# A nanobody against a glyoxylate reductase from Halobacteria

A methionine at the very start of the target chain gave this site its character, offering a flexible, nonpolar side chain beside a patch of hydrophobic strand residues. The target was a glyoxylate reductase from Halobacteria, possibly a single domain of it, and the binder was a 115-residue nanobody. All structures and binding effects here were model predictions, and experiments might show otherwise.

Target sequence: MRVLVTDPIADAGIERLRAAGHEVVTAYDAAGTALLDAVADADGLIVRSGTDVTEELFAAAPDLQIVGRAGIGVDNIDIDAATDHGVIVANAPEGTSAQLPNTPLE

Starting nanobody: EVQLVESGGGLVQAGESLRLSCAASGSISNADLYGWYRQPPGKQREGVAAILGGGITFYAESVKGRFAISKANAKNTVYLQMNSLRPEDTAVYYCKVKEGKDIYWGQGTQVTVSS

Modelled complex:
């Protein structure tokens, strides 16, 4: 899968995705049109609190399957829009994708 | 041609457990994602859990800590272990497999949780 990461996350999480054969693209500080362009080909999106995930984003990302939110939850993701577009909104593992709460890495 | 068949649904009491299975008939050599979705009565289908290639798992907040997704590669089967079931978990559960650009859906299995 092609996974876009728009907020800084732990290197171990990125490395785990790449070791599993996923393409990880980082676009820190992407906003507005740049964000919409970056997400257009993404199958997965990993964010923290720095990226708003909106109806506009979902409409621009027809192949998007999952949005993973790293860290303590905030309401930066439009859950109703995600449901309308068939996208799973989930917590990414702690240390992002590298660890879930009370779950070891891997 | 790939076909997905869900099984393991049924009627249970709140607090009980069920394990759903999704068996793939046909060749899936390198799936990117296995997912479970559910459609509650009168609502849109919503995402429940996913497991990516490499064993990385994701869960919707409403099921985190209660549900566990896993796969048995040798059996070409993905599972959803559902513990501490609530009436709100009542839905038709569907599995999905994504392999490259190809997306396959199962026919669904009914899960009903009574109080």

Residues were numbered sequentially along each chain, without an antibody numbering scheme. In the starting complex, the binder's CDR1 residues Asp32 and Leu33 lay against that methionine, Met1. In CDR2, Ile56 rested on a target helix and Phe58 on the target's Ile66, Ala90 and Pro93. In CDR3, Lys96 hydrogen-bonded to the target's Gln65, and Lys98 formed a salt bridge with its Asp43. Each candidate carried several substitutions in the binder and was compared with the best design so far.

## CDR1, CDR2 and the target's amino terminus

The first candidate had isoleucine in place of Leu33 and alanine in place of Gly54, and it was a much poorer predicted binder. Leu33 had nestled against the target's Met1, Gln65 and Ile66, while Gly54 had only grazed Ala20. The candidate could not be placed reliably, leaving no new contacts to examine. Isoleucine branches closer to the backbone than leucine, and alanine allows fewer backbone angles than glycine, so either could have disturbed the fit.

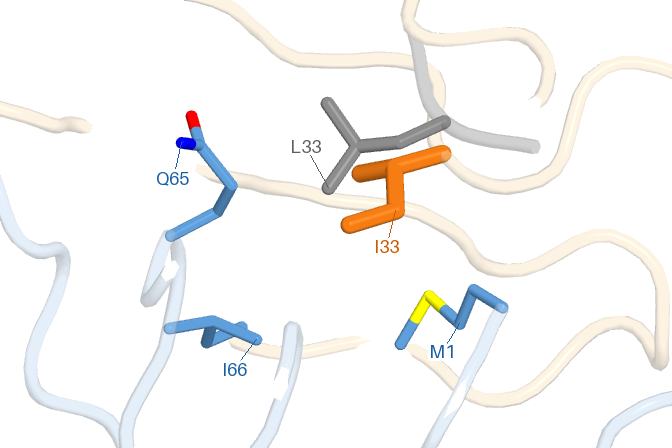
Isoleucine in place of Leu33 near the target's Met1, Gln65 and Ile66, with the old side chain gray, the new one orange and target residues blue. Here and below, any dashes link polar atoms that lie close in one sampled model; some don't hold up in repeat predictions, and the text doesn't count them.

With glutamine in place of Leu33, valine in place of Ile56 and methionine in place of Tyr59, predicted affinity decreased. The binding geometry was again uncertain. Glutamine brought a polar amide to a largely nonpolar contact, and valine offered less surface to the target's Arg16 and Leu17, both plausible costs. Tyr59 had made only glancing contact with the target.

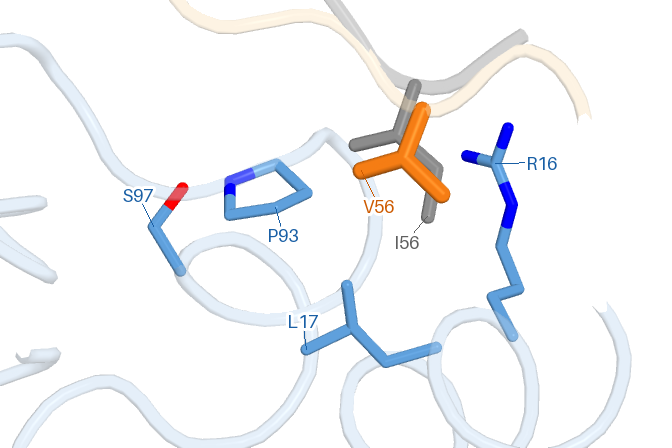
Valine in place of Ile56, with the target's Arg16, Leu17, Pro93 and Ser97.

## CDR2 between the target's helix and strands

Proline in place of Thr57, together with phenylalanine in place of Tyr59, left predicted binding essentially unchanged. Thr57 had brushed the target's Pro93, whereas the proline made no lasting contact. Phe59 formed a backbone-to-backbone hydrogen bond with the target's Asn91, an interaction that needs no particular side chain. The starting nanobody remained the best design so far.

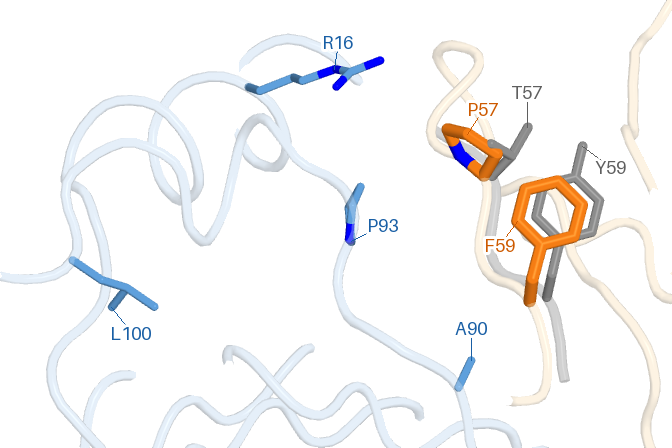
Phenylalanine in place of Tyr59 and proline in place of Thr57, with the target's Arg16, Ala90, Pro93 and Leu100.

A candidate with aspartate in place of Ile56 and phenylalanine in place of Tyr59 was expected to be a weaker binder. Asp56 formed a salt bridge with the target's Arg16 but gave up the packing against Leu17, and Phe59 made only slight contact. The binder's Tyr37 also lost its contact with the target's Ile88, and Gly53 lost its backbone hydrogen bond to the target's His22. Since Phe59 had just been tolerated, the aspartate was the likelier cause: an exposed ion pair may not have repaid the loss of nonpolar contact.

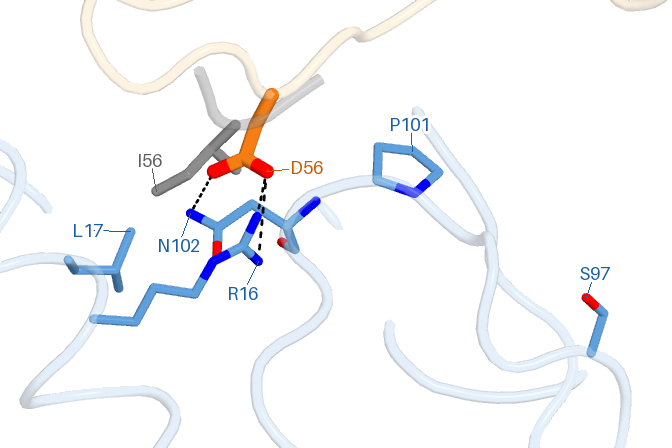
Aspartate in place of Ile56, with the target's Arg16, Leu17, Ser97, Pro101 and Asn102.

Predicted binding was sharply reduced by alanine in place of Gly53, aspartate in place of Ile56 and glutamine in place of Phe58. No dependable complex emerged. Two hydrophobic side chains that had lain on the target became polar at once, which may have left too little to hold CDR2 there.

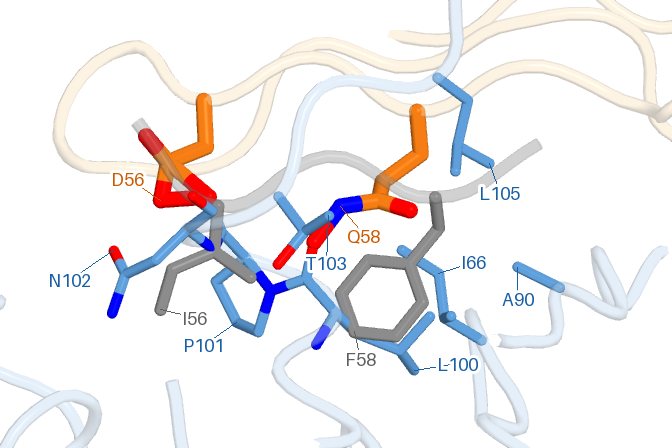
Glutamine in place of Phe58 and aspartate in place of Ile56, with target residues including Ile66, Ala90 and Leu100.

Tyrosine in place of Gly53, glutamine in place of Phe58 and lysine in place of Tyr59 gave a far poorer predicted binder. Its orientation on the target was unresolved. Ile56 was intact this time, but the ring that had covered the target's Ile66, Ala90 and Pro93 was again missing. The two other substitutions could also have contributed.

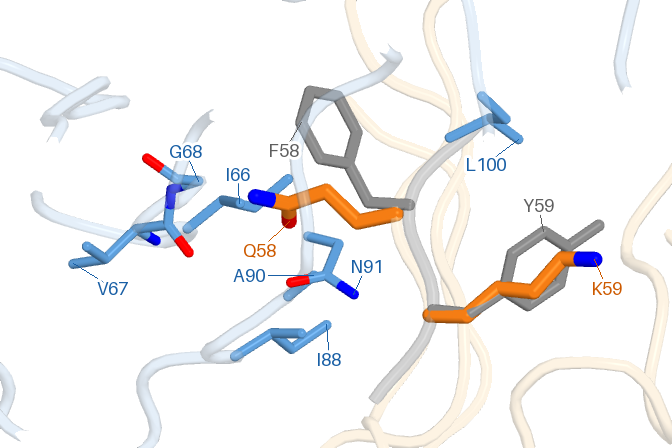
Glutamine in place of Phe58 and lysine in place of Tyr59, laid onto the earlier design's pose, with target residues including Ile66, Ile88, Ala90 and Asn91.

The next candidate carried isoleucine in place of Leu52, asparagine in place of Ile56 and leucine in place of Phe58. Predicted affinity decreased steeply, and no trustworthy arrangement was found. Leu52 had packed against the target's Met1 and His22, so three packing residues changed together. Keeping positions 52 and 58 hydrophobic was not enough, at least alongside a polar residue at 56.

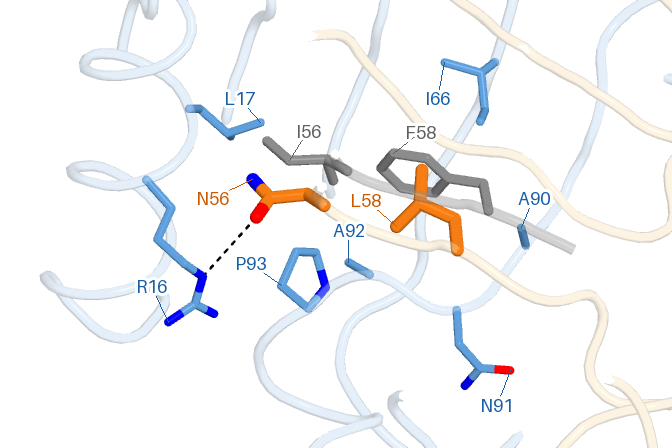
Leucine in place of Phe58 and asparagine in place of Ile56, with target residues including Arg16, Leu17, Ile66 and Pro93.

## The CDR2 turn and its flanks

With glutamine in place of Leu52 and threonine in place of Gly54, the nanobody was expected to be a much weaker binder. It could not be docked with confidence. The amide may have suited the target's Met1 less well than leucine had, or a branched residue at 54 may have strained the turn beside the target's Ala20.

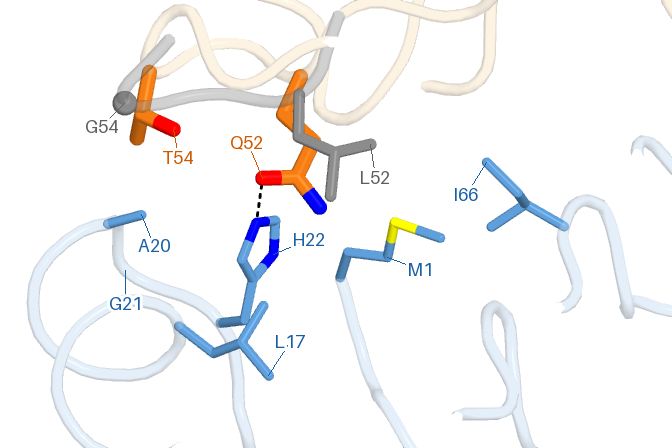
Glutamine in place of Leu52 and threonine in place of Gly54, with target residues including Met1, Ala20 and His22.

Isoleucine in place of Thr57 and glutamine in place of Phe58 greatly reduced predicted binding. The complex was too uncertain to show contacts. Thr57 had contributed little at the interface, and every candidate with Gln58 had fared badly, which suggested that the target's nonpolar patch was a poor home for an amide.

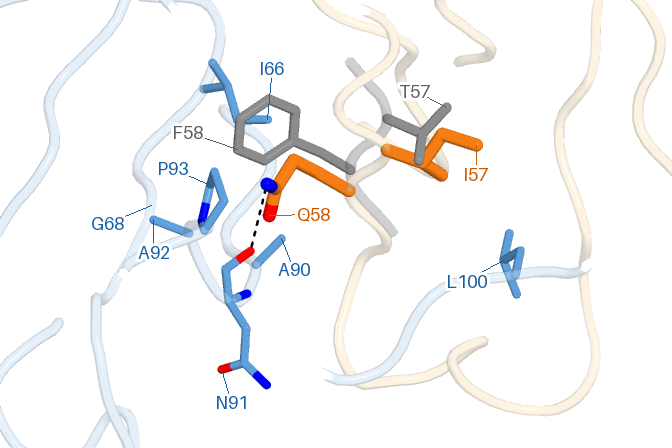
Glutamine in place of Phe58 and isoleucine in place of Thr57, with target residues including Ile66, Ala90, Ala92 and Pro93.

Predicted affinity stayed about level with lysine in place of Gly53 and leucine in place of Thr57. Lys53 kept the backbone hydrogen bond to the target's His22, Leu57 found no steady partner, and the binder's Lys98 gained packing against the target's Asp43. Position 53 could evidently accept a long side chain, but the starting design was retained.

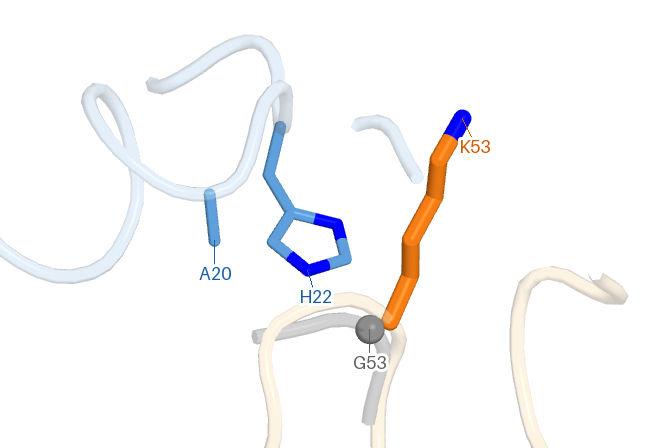
Lysine in place of Gly53, with the target's Ala20 and His22.

## CDR2, CDR3 and the target's acidic loops

Phenylalanine in place of Ile56 and phenylalanine in place of Lys98 made a better predicted binder. Phe56 kept the contacts with the target's Arg16 and Leu17 and extended them to Ala20, as a broad ring could along a helix face. Phe98 gave up the salt bridge and packed against the target's Asp43 and Gln65. The binder's Lys101 took over the pairing with Asp43 and also reached the target's Asp63. Either ring, or both, could have produced the gain, and this candidate became the best design so far.

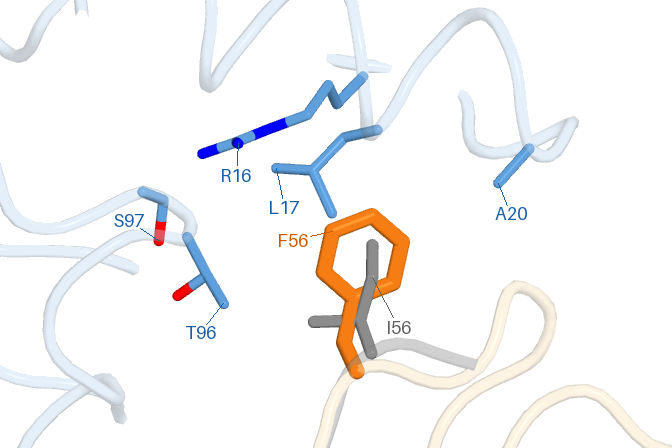
Phenylalanine in place of Ile56, with the target's Arg16, Leu17, Ala20, Thr96 and Ser97.

On that background, tyrosine in place of Asp32, tyrosine in place of Gly54 and leucine in place of Phe56 lowered predicted affinity severely. No convincing binding mode remained. The candidate had lost the ring on the target helix and added bulk where Asp32 had met the target's Met1. Like the earlier candidates that replaced Gly54, it may also have distorted the turn.

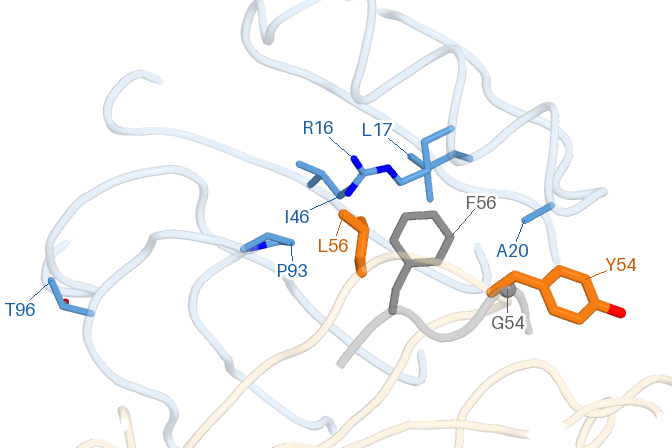
Leucine in place of Phe56 and tyrosine in place of Gly54, with target residues including Arg16, Leu17, Ala20 and Pro93.

Predicted binding was improved by methionine in place of Phe58 and asparagine in place of Ile103. Met58 covered the same target residues as the ring had (Ile66, Ala90, Ala92 and Pro93), while Asn103, like the isoleucine, only skimmed the target's Gln65. The binder's Tyr59 gained a backbone hydrogen bond with the target's Asn91, and its Lys64 packed against the same residue, although Leu52 lost contact with the target's Met1 and His22. Flexible, unbranched methionine may have let CDR2 settle differently, but its effect was not separated from that of Asn103. Both were carried forward.

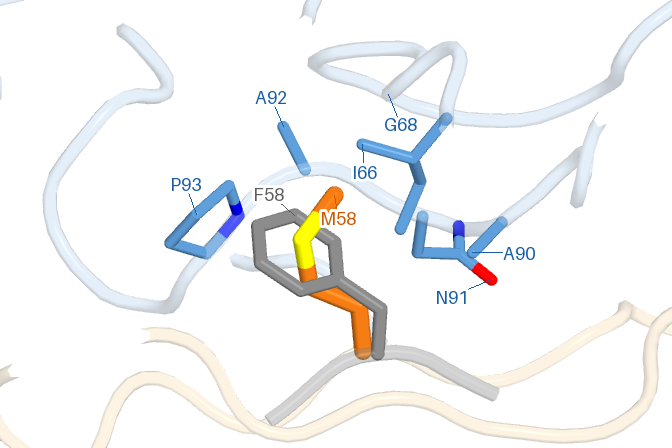
Methionine in place of Phe58, with target residues including Ile66, Ala90, Asn91, Ala92 and Pro93.

Isoleucine in place of Glu99 and glutamate in place of Gly100 made no appreciable difference to predicted affinity. Neither CDR3 position engaged the target steadily, before or after. The binder's Leu52 regained contact with the target's Met1, but the substitutions were not kept.

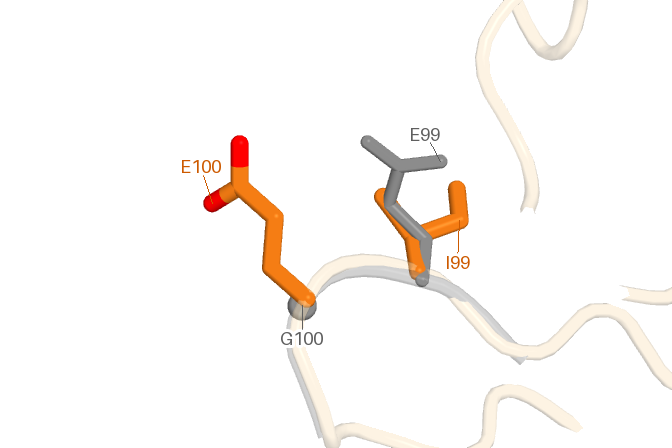
Isoleucine in place of Glu99 and glutamate in place of Gly100, with no target residue close enough to be drawn.

With lysine in place of Gly53, proline in place of Thr57 and arginine in place of Asp102, the nanobody was expected to be a much stronger binder. Lys53 preserved the backbone bond to the target's His22, and neither Pro57 nor Arg102 made persistent contact, so their own contacts did not explain the gain. Elsewhere, the binder's Lys101 acquired a hydrogen bond to the backbone of the target's Asp41, and Asn103 acquired one to the target's Gln65. Lys53 and Pro57 had each appeared in a neutral candidate, hinting that the charge reversal at 102 helped CDR3 approach the acidic loops, though it was never tested alone. All three substitutions entered the best design so far.

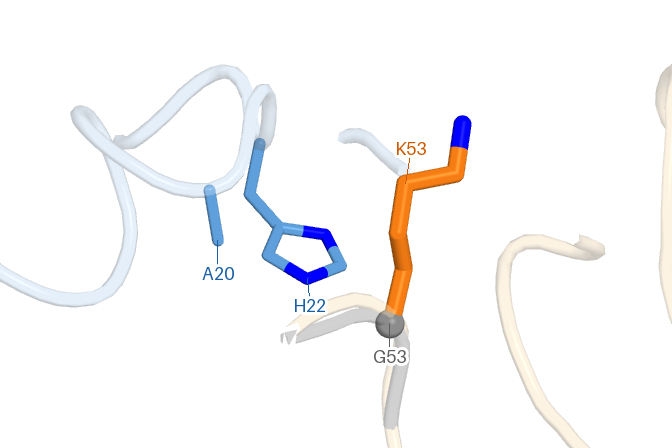
Lysine in place of Gly53, with the target's Ala20 and His22.

Phenylalanine in place of Ala50 and aspartate in place of Asn103 produced a far poorer predicted binder. Phe50 packed against the target's Ile66 and Ile88, which alanine had scarcely reached, but Asp103 lost the hydrogen bond to the target's Gln65. The ring may have crowded the interface, or the added negative charge may have been unfavorable near the target's aspartates. Both substitutions were discarded.

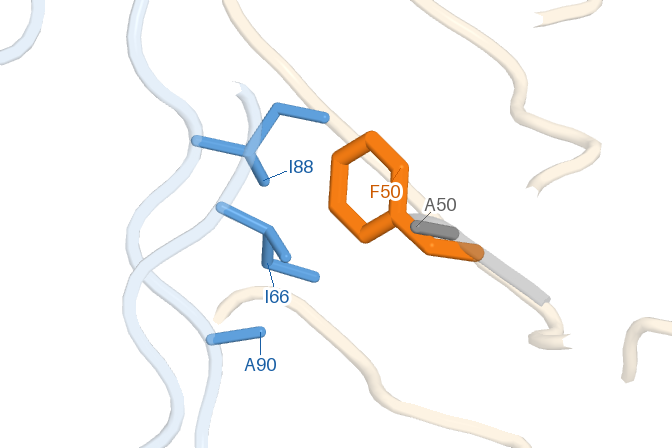
Phenylalanine in place of Ala50, with the target's Ile66, Ile88 and Ala90.

## The interface as a whole

The best design overall carried Lys53, Phe56, Pro57, Met58, Phe98, Arg102 and Asn103. Its complex was modelled with confidence, and it was a far better predicted binder than the starting nanobody.

Final nanobody: EVQLVESGGGLVQAGESLRLSCAASGSISNADLYGWYRQPPGKQREGVAAILKGGFPMYAESVKGRFAISKANAKNTVYLQMNSLRPEDTAVYYCKVFEGKRNYWGQGTQVTVSS

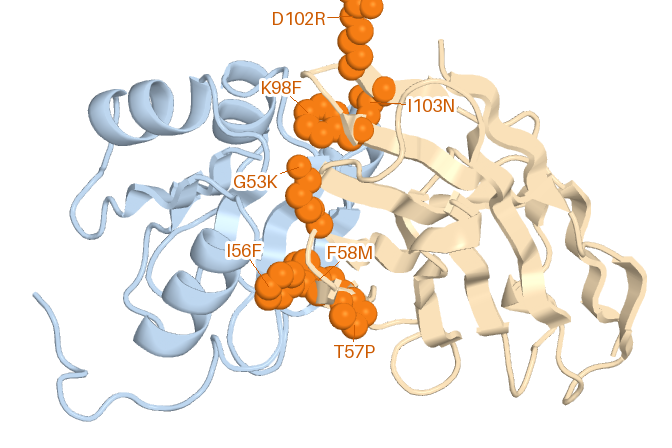
The whole final complex, with the target pale blue, the binder pale orange and the side chains that differ from the start as orange spheres.

The predictions favored a hydrophobic center: an aromatic ring at binder position 56 against the target's Arg16, Leu17 and Ala20, methionine or phenylalanine at 58 over its Ile66, Ala90, Ala92 and Pro93, and Leu33 against its Met1 and Ile66. Around this center, the binder's backbone at 53 and 59 bonded to the target's His22 and Asn91, and the framework residues Tyr37 and Gln44 met the target's Ile88 and Asp84.

In CDR3, the predictions favored Lys101 facing the target's Asp43 and Asp63, a ring at 98, arginine at 102, and hydrogen-bond donors at 96 and 103 for the target's Gln65. They disfavored candidates with polar residues at binder positions 56 or 58, replacements of Leu33, Leu52 or Gly54, or a ring at 50 combined with an acid at 103. Because substitutions always came in groups, each preference for a single position remained an inference.